Side-chain changes in a minibinder against gluconokinase

The target is a gluconokinase from Betaproteobacteria, an enzyme that phosphorylates gluconate. The site spans helices, strands and loops, mixing aromatic and aliphatic side chains with charged ones. A 75-residue minibinder lies across it with two helices.

Target sequence: MSSRAVTWIVVMGVSGCGKSRVGALIAQKLRLPLIEGDEFHPEGNRARMKSGIALTDADRAGWLTGLGAQLQSRPGGAVLTCSALKASYRDRLRAAAPGLRFAWLALDAASAQARVGQRAEHFFPAGLVATQFEALEPPQSEPGVLRLDALLAPELLADSVVHWLAGAGVDEITRQ

Starting binder: MERKLRLHLAYQRILGKIDQAEHRFFKASVRVVQRLEAEGDGEGLRRFRRAAWRVLLEFAEIRRSLREAFERLIS

In silico complex, binder last:
């Protein structure tokens, strides 16, 4: 890849969607650094997340600024894992890293509840699942987003992202 | 463009519309749950949460059916 083409990619989605596993596979295939976004939360945020307490936009402001800086420190490209559930969060990251793209690992609410280990009582979700799905603004109408079905095999998901990132020629062909 | 790639993109667009519908339903459902909790209506809360759960399962079933169809088309 030329020094003028930077690959910054966010792997996004709710808890349980597989961000870390798919992000690691993408980073390995592209030979790019992996930035695990949850590792950059201030301590207060981490305590709230462990308790299942929703973070506010104010709670996230410093965190997102830090993630933007992490991307900027990698001018050759990087893979970032980040829930990125609201459009405003995605826009803040886009401002820090021009050309940033998002791979959204889409997971339905019932599947998310099963994956995070909540007891199945056949009831509408509560706690973290409810908070995350309430916050989620599906990004599929935004530029630079690839939707993926989180229930497919992680290797297929990673291959799809890698193909899409390389696919400027493919996109040009499809415009015909 | 490869047939498999075109099918994958179409499949993802259809799923995106389902995501938007589920998102709207989920947000509306949270508001109903919060209202029932505030009113102290425990029986109404249990009934609503069961009904809303069944709707979420229907969204999952629609997605599963589409995934199976997509997998057959690219096999």
């Amino acid at each position: 890849m030329s020094s003028r083409a930077v690959t910054w990619i966010v792997v996004m989605g709710v808890s349980g969607c597989g961000k870390s596993r798919v992000g690691a596979l993408i980073a390995q295939k592209l030979r790019l650094p992996l930035i695990e976004g949850d590792e950059f939360h201030p301590e207060g945020n981490r305590a709230r997340m462990k308790s299942g307490i929703a973070l506010t936009d104010a709670d996230r402001a410093g965190w997102l600024t830090g993630l933007g800086a992490q991307l900027q420190s990698r001018p050759g490209g990087a893979v970032l894992t980040c829930s990125a559930l609201k459009a405003s969060y995605r826009d803040r990251l886009r401002a820090a890293a021009p050309g940033l793209r998002f791979a959204w690992l889409a997971l339905d609410a019932a599947s998310a509840q099963a994956r995070v280990g909540q007891r199945a009582e056949h009831f509408f979700p509560a706690g973290l699942v409810a908070t995350q799905f309430e916050a989620l603004e599906p990004p599929q109408s935004e530029p630079g987003v690839l939707r993926l079905d989180a229930l497919l095999a992680p290797e297929l998901l990673a291959d799809s992202v890698v193909h899409w990132l390389a696919g400027a020629g493919v996109d040009e062909i499809t415009r015909q | 463009m490869e047939r498999k790639l075109r099918l994958h993109l179409a499949y993802q667009r259809i799923l995106g519309k389902i995501d938007q519908a589920e998102h709207r339903f989920f947000k509306a459902s949270v508001r109903v749950v919060q209202r029932l909790e505030a009113e102290g209506d425990g029986e109404g809360l249990r009934r609503f949460r069961r009904a809303a759960w069944r709707v979420l399962l229907e969204f999952a079933e629609i997605r599963r059916s589409l995934r199976e169809a997509f997998e057959r088309l690219i096999s």

All structures and shifts in binding described here are computed, and none has been checked by experiment. Each variant is compared with the baseline, the best design so far, which at first is the starting binder.

1. What happens when Glu71, in the binder's second helix, changes to Leu? Result: The variant comes out ahead in the prediction. Glutamate only grazes target Leu152, whereas leucine rests against it, probably giving that nonpolar side chain a better-matched partner. Leu71 joins the baseline.

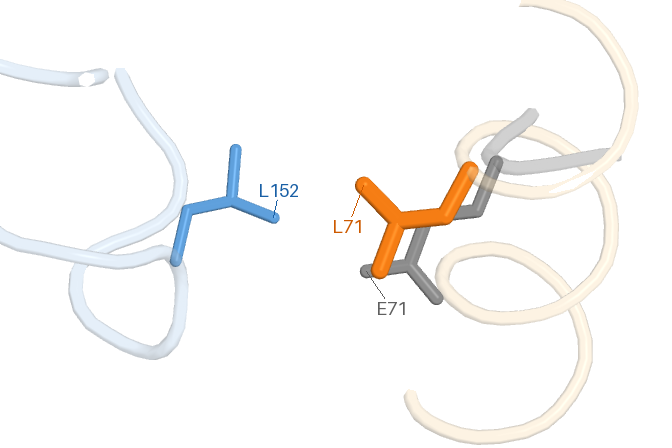
Glu71 to Leu beside target Leu152, with the old side chain gray, the new one orange and the target blue. These views use one predicted model apiece and draw its polar contacts as dashes; a bond that most other predictions lack is treated as absent in the text.

2. What about Phe26 to Tyr in the first helix, with Arg63 to Lys in the second? Result: The prediction puts this pair far behind. Position 26 gains target Glu134 but loses Ala109, Pro125 and Ala130, while position 63 loses target Asp108. The added hydroxyl may fit poorly in a largely nonpolar pocket, though either change could be responsible.

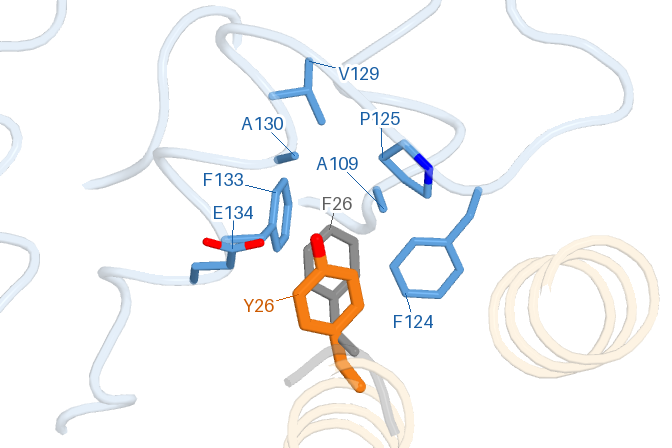
Phe26 to Tyr among target Ala109, Phe124, Pro125 and Phe133.

3. How does Gln34 to Arg, in the first helix, fare? Result: It comes out about level and is not kept. A glancing contact with target Glu134 becomes a salt bridge, but such pairs often gain little when water competes for both charges.

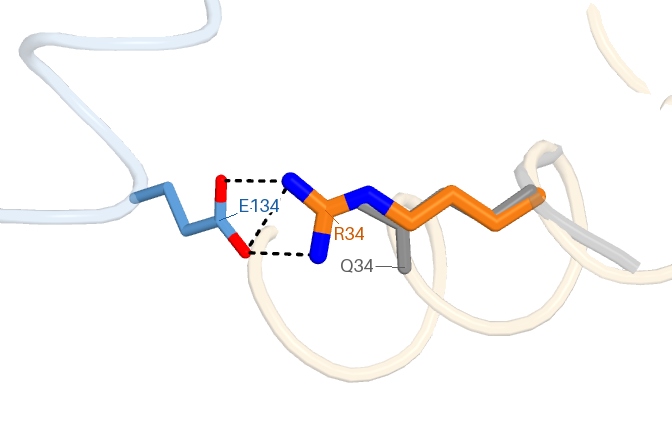
Gln34 to Arg near target Glu134.

4. What follows from Trp53 to Asp, in the second helix? Result: This variant comes out far behind in the prediction. Tryptophan spreads across target Ala110, Gln113 and the loop from His122 to Pro125. Aspartate reaches only His122 and Phe123, and its hydrogen bond to the latter's backbone apparently cannot replace a broad ring.

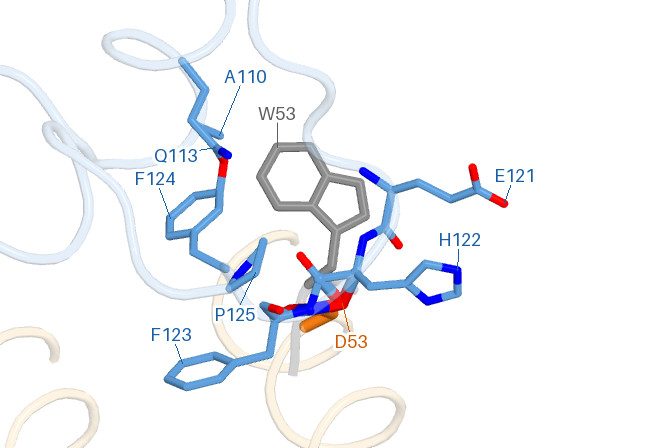
Trp53 to Asp with target Ala110, Gln113 and Glu121 through Pro125.

5. Where does Ala60 to Gly, in the same helix, land? Result: It falls behind in the prediction. Alanine's faint contacts with target Asp108 and Ala110 fade, and binder Glu22 loses its hydrogen bond to the backbone of target Ala109. Glycine's flexibility may also loosen the helix.

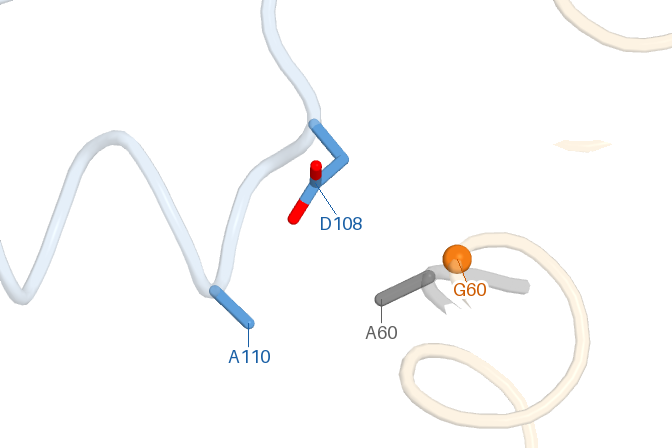
Ala60 to Gly near target Asp108 and Ala110.

6. What if Leu15 to Asn accompanies Phe26 to Tyr, both in the first helix? Result: The pair comes out behind in the prediction. Asparagine stays against target Arg147 but gives up Asp149, and the ring at 26 again loses target Ala130. Tyrosine remains a suspect, although the polar replacement for leucine may contribute.

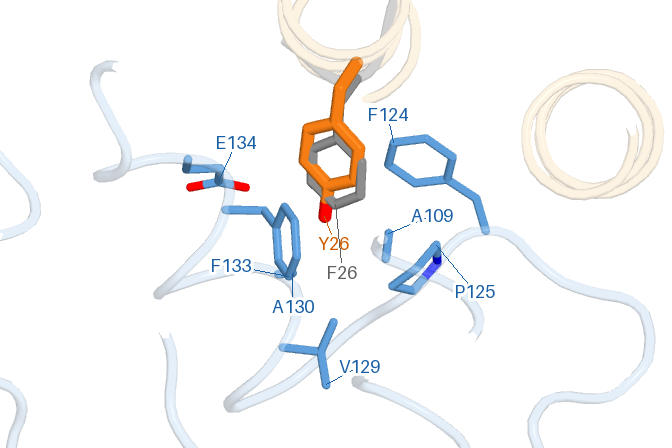
Phe26 to Tyr with target Phe124, Ala130 and Phe133.

7. How do Tyr11 to His and Gly16 to Arg, in the first helix, compare? Result: The prediction is about even, and the baseline stays. Histidine drops the hydrogen bond to target Asp149, while arginine leans on target Gln140, where glycine made a backbone hydrogen bond. The effects may be small or may cancel.

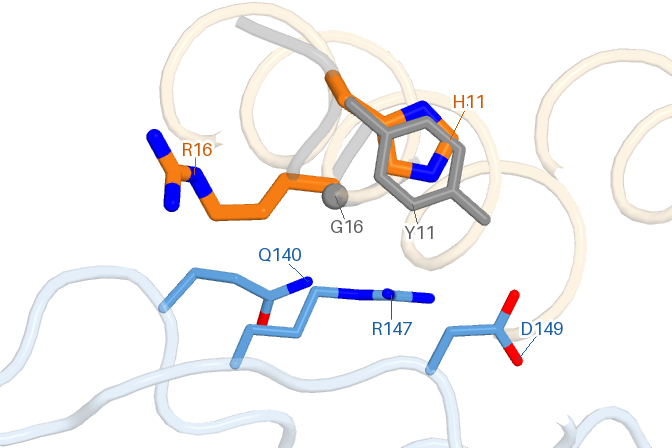
Gly16 to Arg and Tyr11 to His with target Gln140, Arg147 and Asp149.

8. What comes of Gln20 to His in the first helix, plus Leu56 to Ile in the second? Result: Together they come out behind in the prediction. Position 20 trades a marginal contact with target Gln140 for one with Pro138, and position 56 exchanges target Pro125 for Ala110. Isoleucine branches near the backbone and may suit the helix less well, but its effect is not isolated.

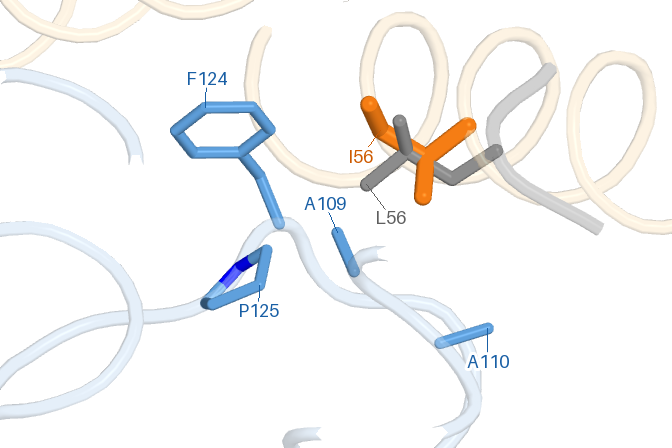
Leu56 to Ile among target Ala109, Ala110, Phe124 and Pro125.

9. What does Val30 to Gln do in the first helix? Result: The variant finishes roughly level and is set aside. Valine sits against target Phe124 and Glu134, while glutamine merely brushes them and their neighbours, suggesting that close packing here is dispensable.

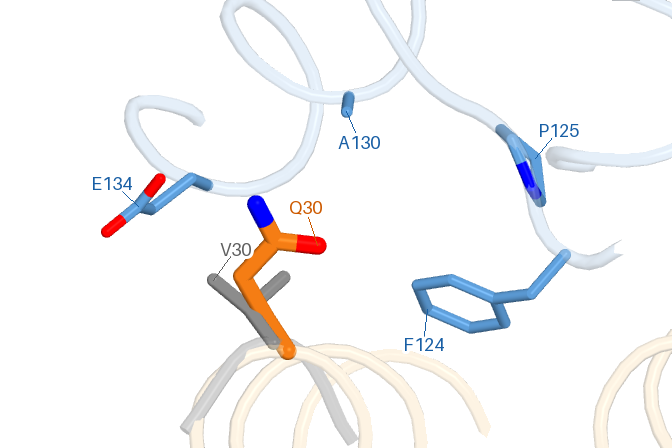
Val30 to Gln near target Phe124, Pro125, Ala130 and Glu134.

10. And Trp53 to Glu? Result: In the prediction, it comes out behind. Glutamate lies against target Phe123 and Phe124 and hydrogen-bonds to their backbone, but abandons Ala110, Gln113, His122 and Pro125. As with aspartate, a charged group seems a poor substitute for an aromatic surface.

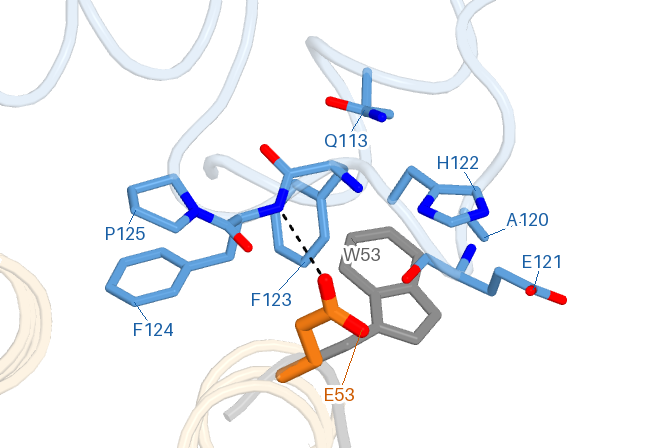
Trp53 to Glu beside target Gln113 and Ala120 through Pro125.

11. How does Gln20 to Leu fare? Result: The prediction places it ahead. Glutamine hardly reaches target Gln140, whereas leucine settles against both Gln140 and Pro138. A nonpolar side chain plausibly suits the proline ring and the carbon stem of the target's glutamine. Leu20 is carried forward.

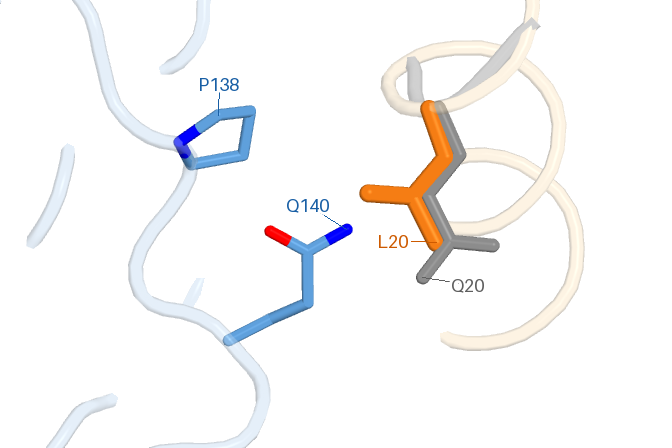
Gln20 to Leu with target Pro138 and Gln140.

12. What happens with Leu9 to Phe and Gln12 to Glu, early in the first helix? Result: The pair comes out ahead in the prediction. Leucine only skimmed target Val170, but phenylalanine nestles among target Leu146, Ser160, His163 and Ile173. Glutamate turns a hydrogen bond with target Arg147 into a salt bridge and hydrogen-bonds to the backbone of Asp149. Added burial and charge pairing could each help, and both changes enter the baseline.

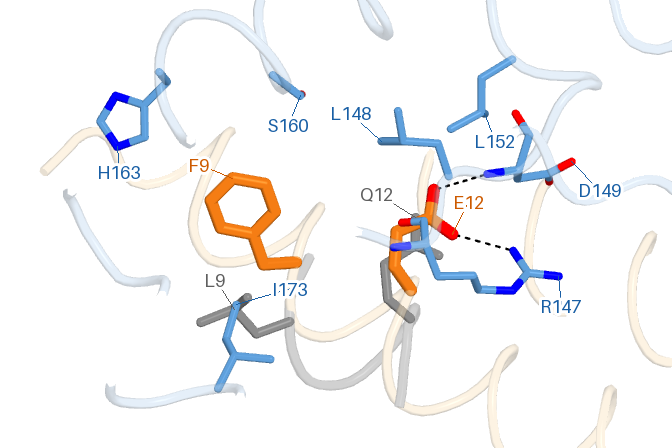
Gln12 to Glu and Leu9 to Phe with target Arg147, Asp149, His163 and Ile173.

13. What about Trp53 to Phe? Result: It comes out about even, so tryptophan stays. The smaller ring keeps target Ala110, Gln113 and Phe123 and adds Ala120, while releasing His122, Phe124 and Pro125. Set beside the acidic replacements, this suggests that a sizeable nonpolar ring matters more than its exact footprint.

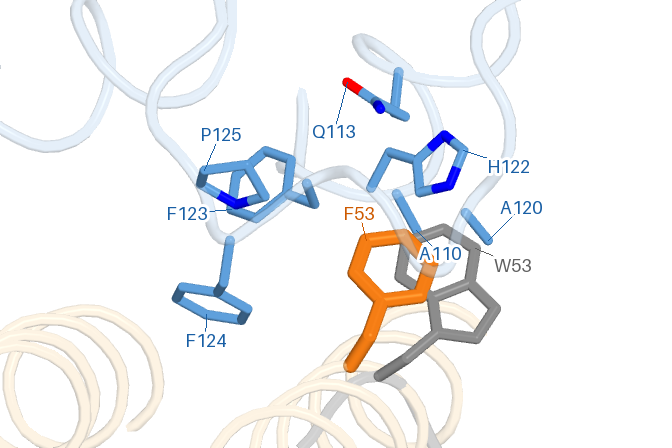
Trp53 to Phe among target Ala110, Gln113, Ala120 and Phe123.

14. Where does Lys4 to Tyr, near the binder's amino terminus, land? Result: The prediction is essentially unchanged, as is the baseline. Tyrosine firms up a faint contact with target Leu156, but binder Leu5 and Phe9 lose target Ser160, perhaps offsetting it.

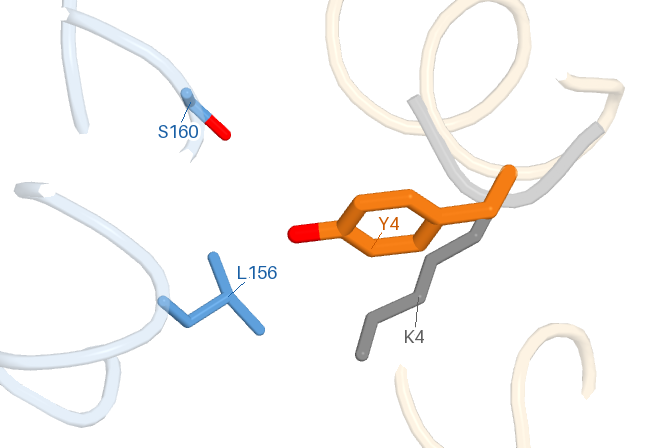
Lys4 to Tyr near target Leu156 and Ser160.

15. What if Glu12 to Asn is paired with Phe26 to Tyr? Result: This variant comes out behind in the prediction. The salt bridge to target Arg147 gives way to a hydrogen bond, and position 26 once more loses target Ala130. Each variant carrying Tyr26 has trailed, though always alongside another change.

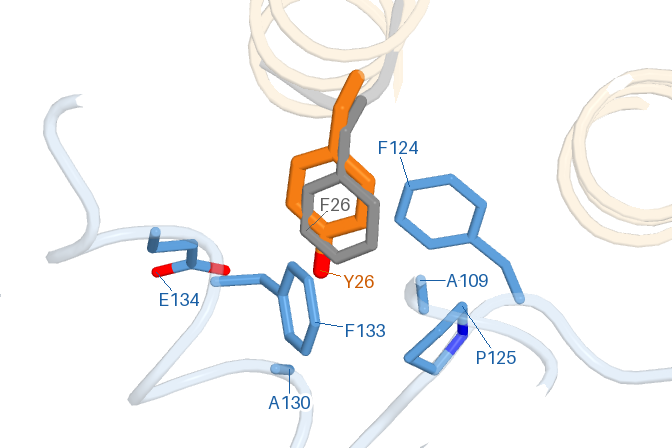
Phe26 to Tyr beside target Ala109, Pro125, Ala130 and Phe133.

16. How do Glu22 to Met in the first helix and Arg67 to Glu in the second perform? Result: The prediction leaves them behind. Methionine loses the hydrogen bond to target Ala109 and finds no lasting partner. At 67, a salt bridge with target Asp149 becomes a meeting of negative charges, and contact with target Leu151 disappears. Either change could explain the setback.

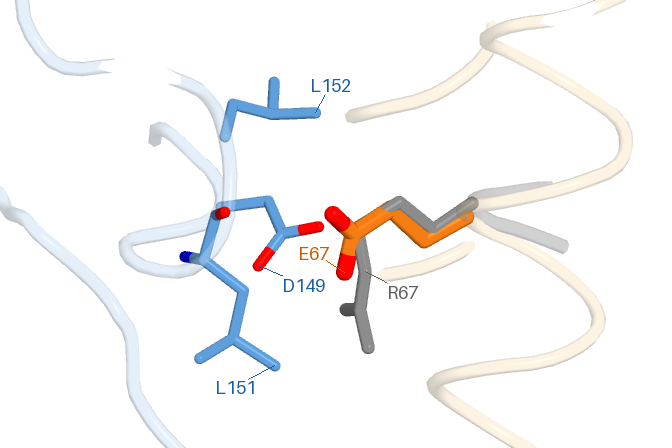
Arg67 to Glu with target Asp149, Leu151 and Leu152.

17. What follows from Arg46 to Val, in the second helix? Result: It comes out about level and is not adopted. Valine rests on target Phe123, which arginine only grazed, but the contact apparently adds little.

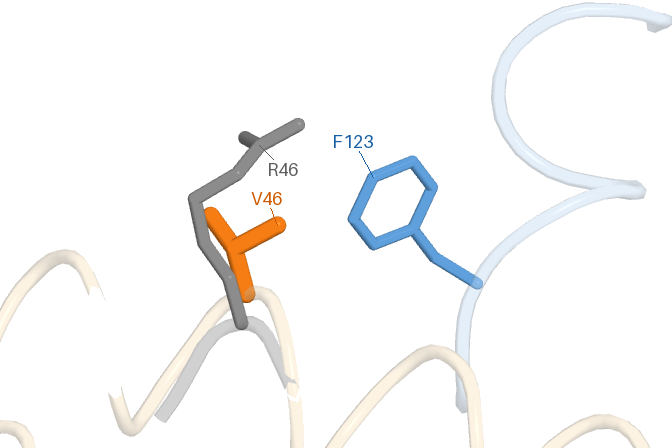
Arg46 to Val beside target Phe123.

18. What of Leu15 to Glu with Val33 to Leu, both in the first helix? Result: The pair roughly ties in the prediction, and the baseline stands. Glutamate gains a salt bridge to target Arg147 but sits near the like-charged Asp149. Leu33 presses closer to target Phe124, while binder Arg49 loses its hydrogen bonds to that residue. Gains and losses may balance.

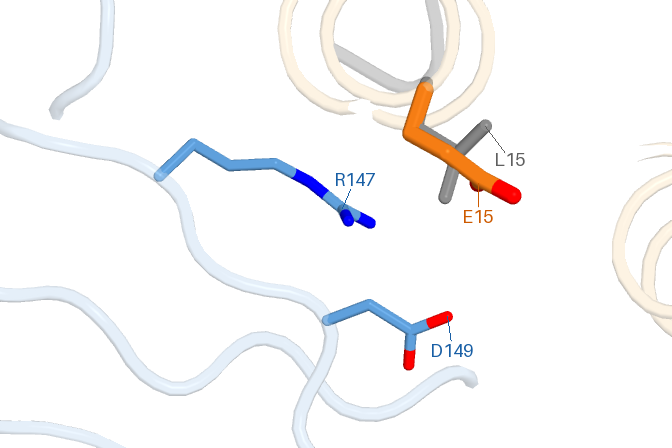
Leu15 to Glu with target Arg147 and Asp149.

The best design overall comes from variant 12 and carries Leu9 to Phe, Gln12 to Glu, Gln20 to Leu and Glu71 to Leu. It comes out far ahead of the starting binder in the prediction, and its interface is modelled with confidence.

Final binder: MERKLRLHFAYERILGKIDLAEHRFFKASVRVVQRLEAEGDGEGLRRFRRAAWRVLLEFAEIRRSLREAFLRLIS

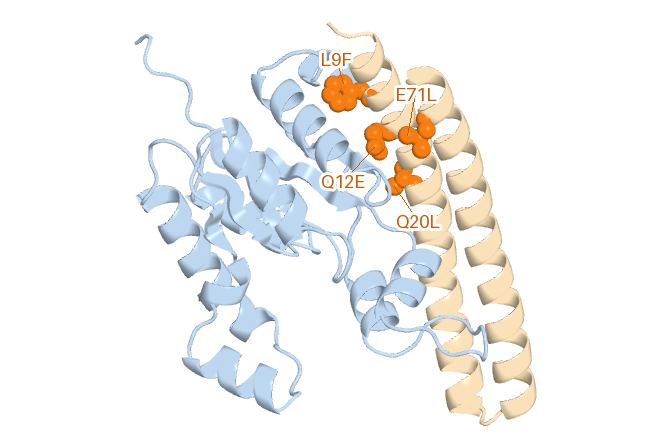
The whole final complex, with the target pale blue, the binder pale orange and side chains that differ from the start as orange spheres.

What does this target want from a binder? Around the target's Phe123 to Pro125 loop, the predictions favor aromatic rings: Phe at binder position 26 and Trp or Phe at 53, with Leu56 alongside. They favor leucine at 20 and 71, facing target Gln140 and Leu152 respectively. They also favor, as a pair, Phe9 near target Leu146 and Ile173 and Glu12 opposite target Arg147. The best design keeps Arg67 opposite target Asp149 and Glu22 at the backbone of target Ala109.

The predictions argue against an acid at binder position 53 or glycine at 60. Tyrosine at 26 and an acid at 67 also look unfavorable, though that evidence comes only from paired changes. An extra contact at position 4, 34 or 46 brings no clear predicted gain.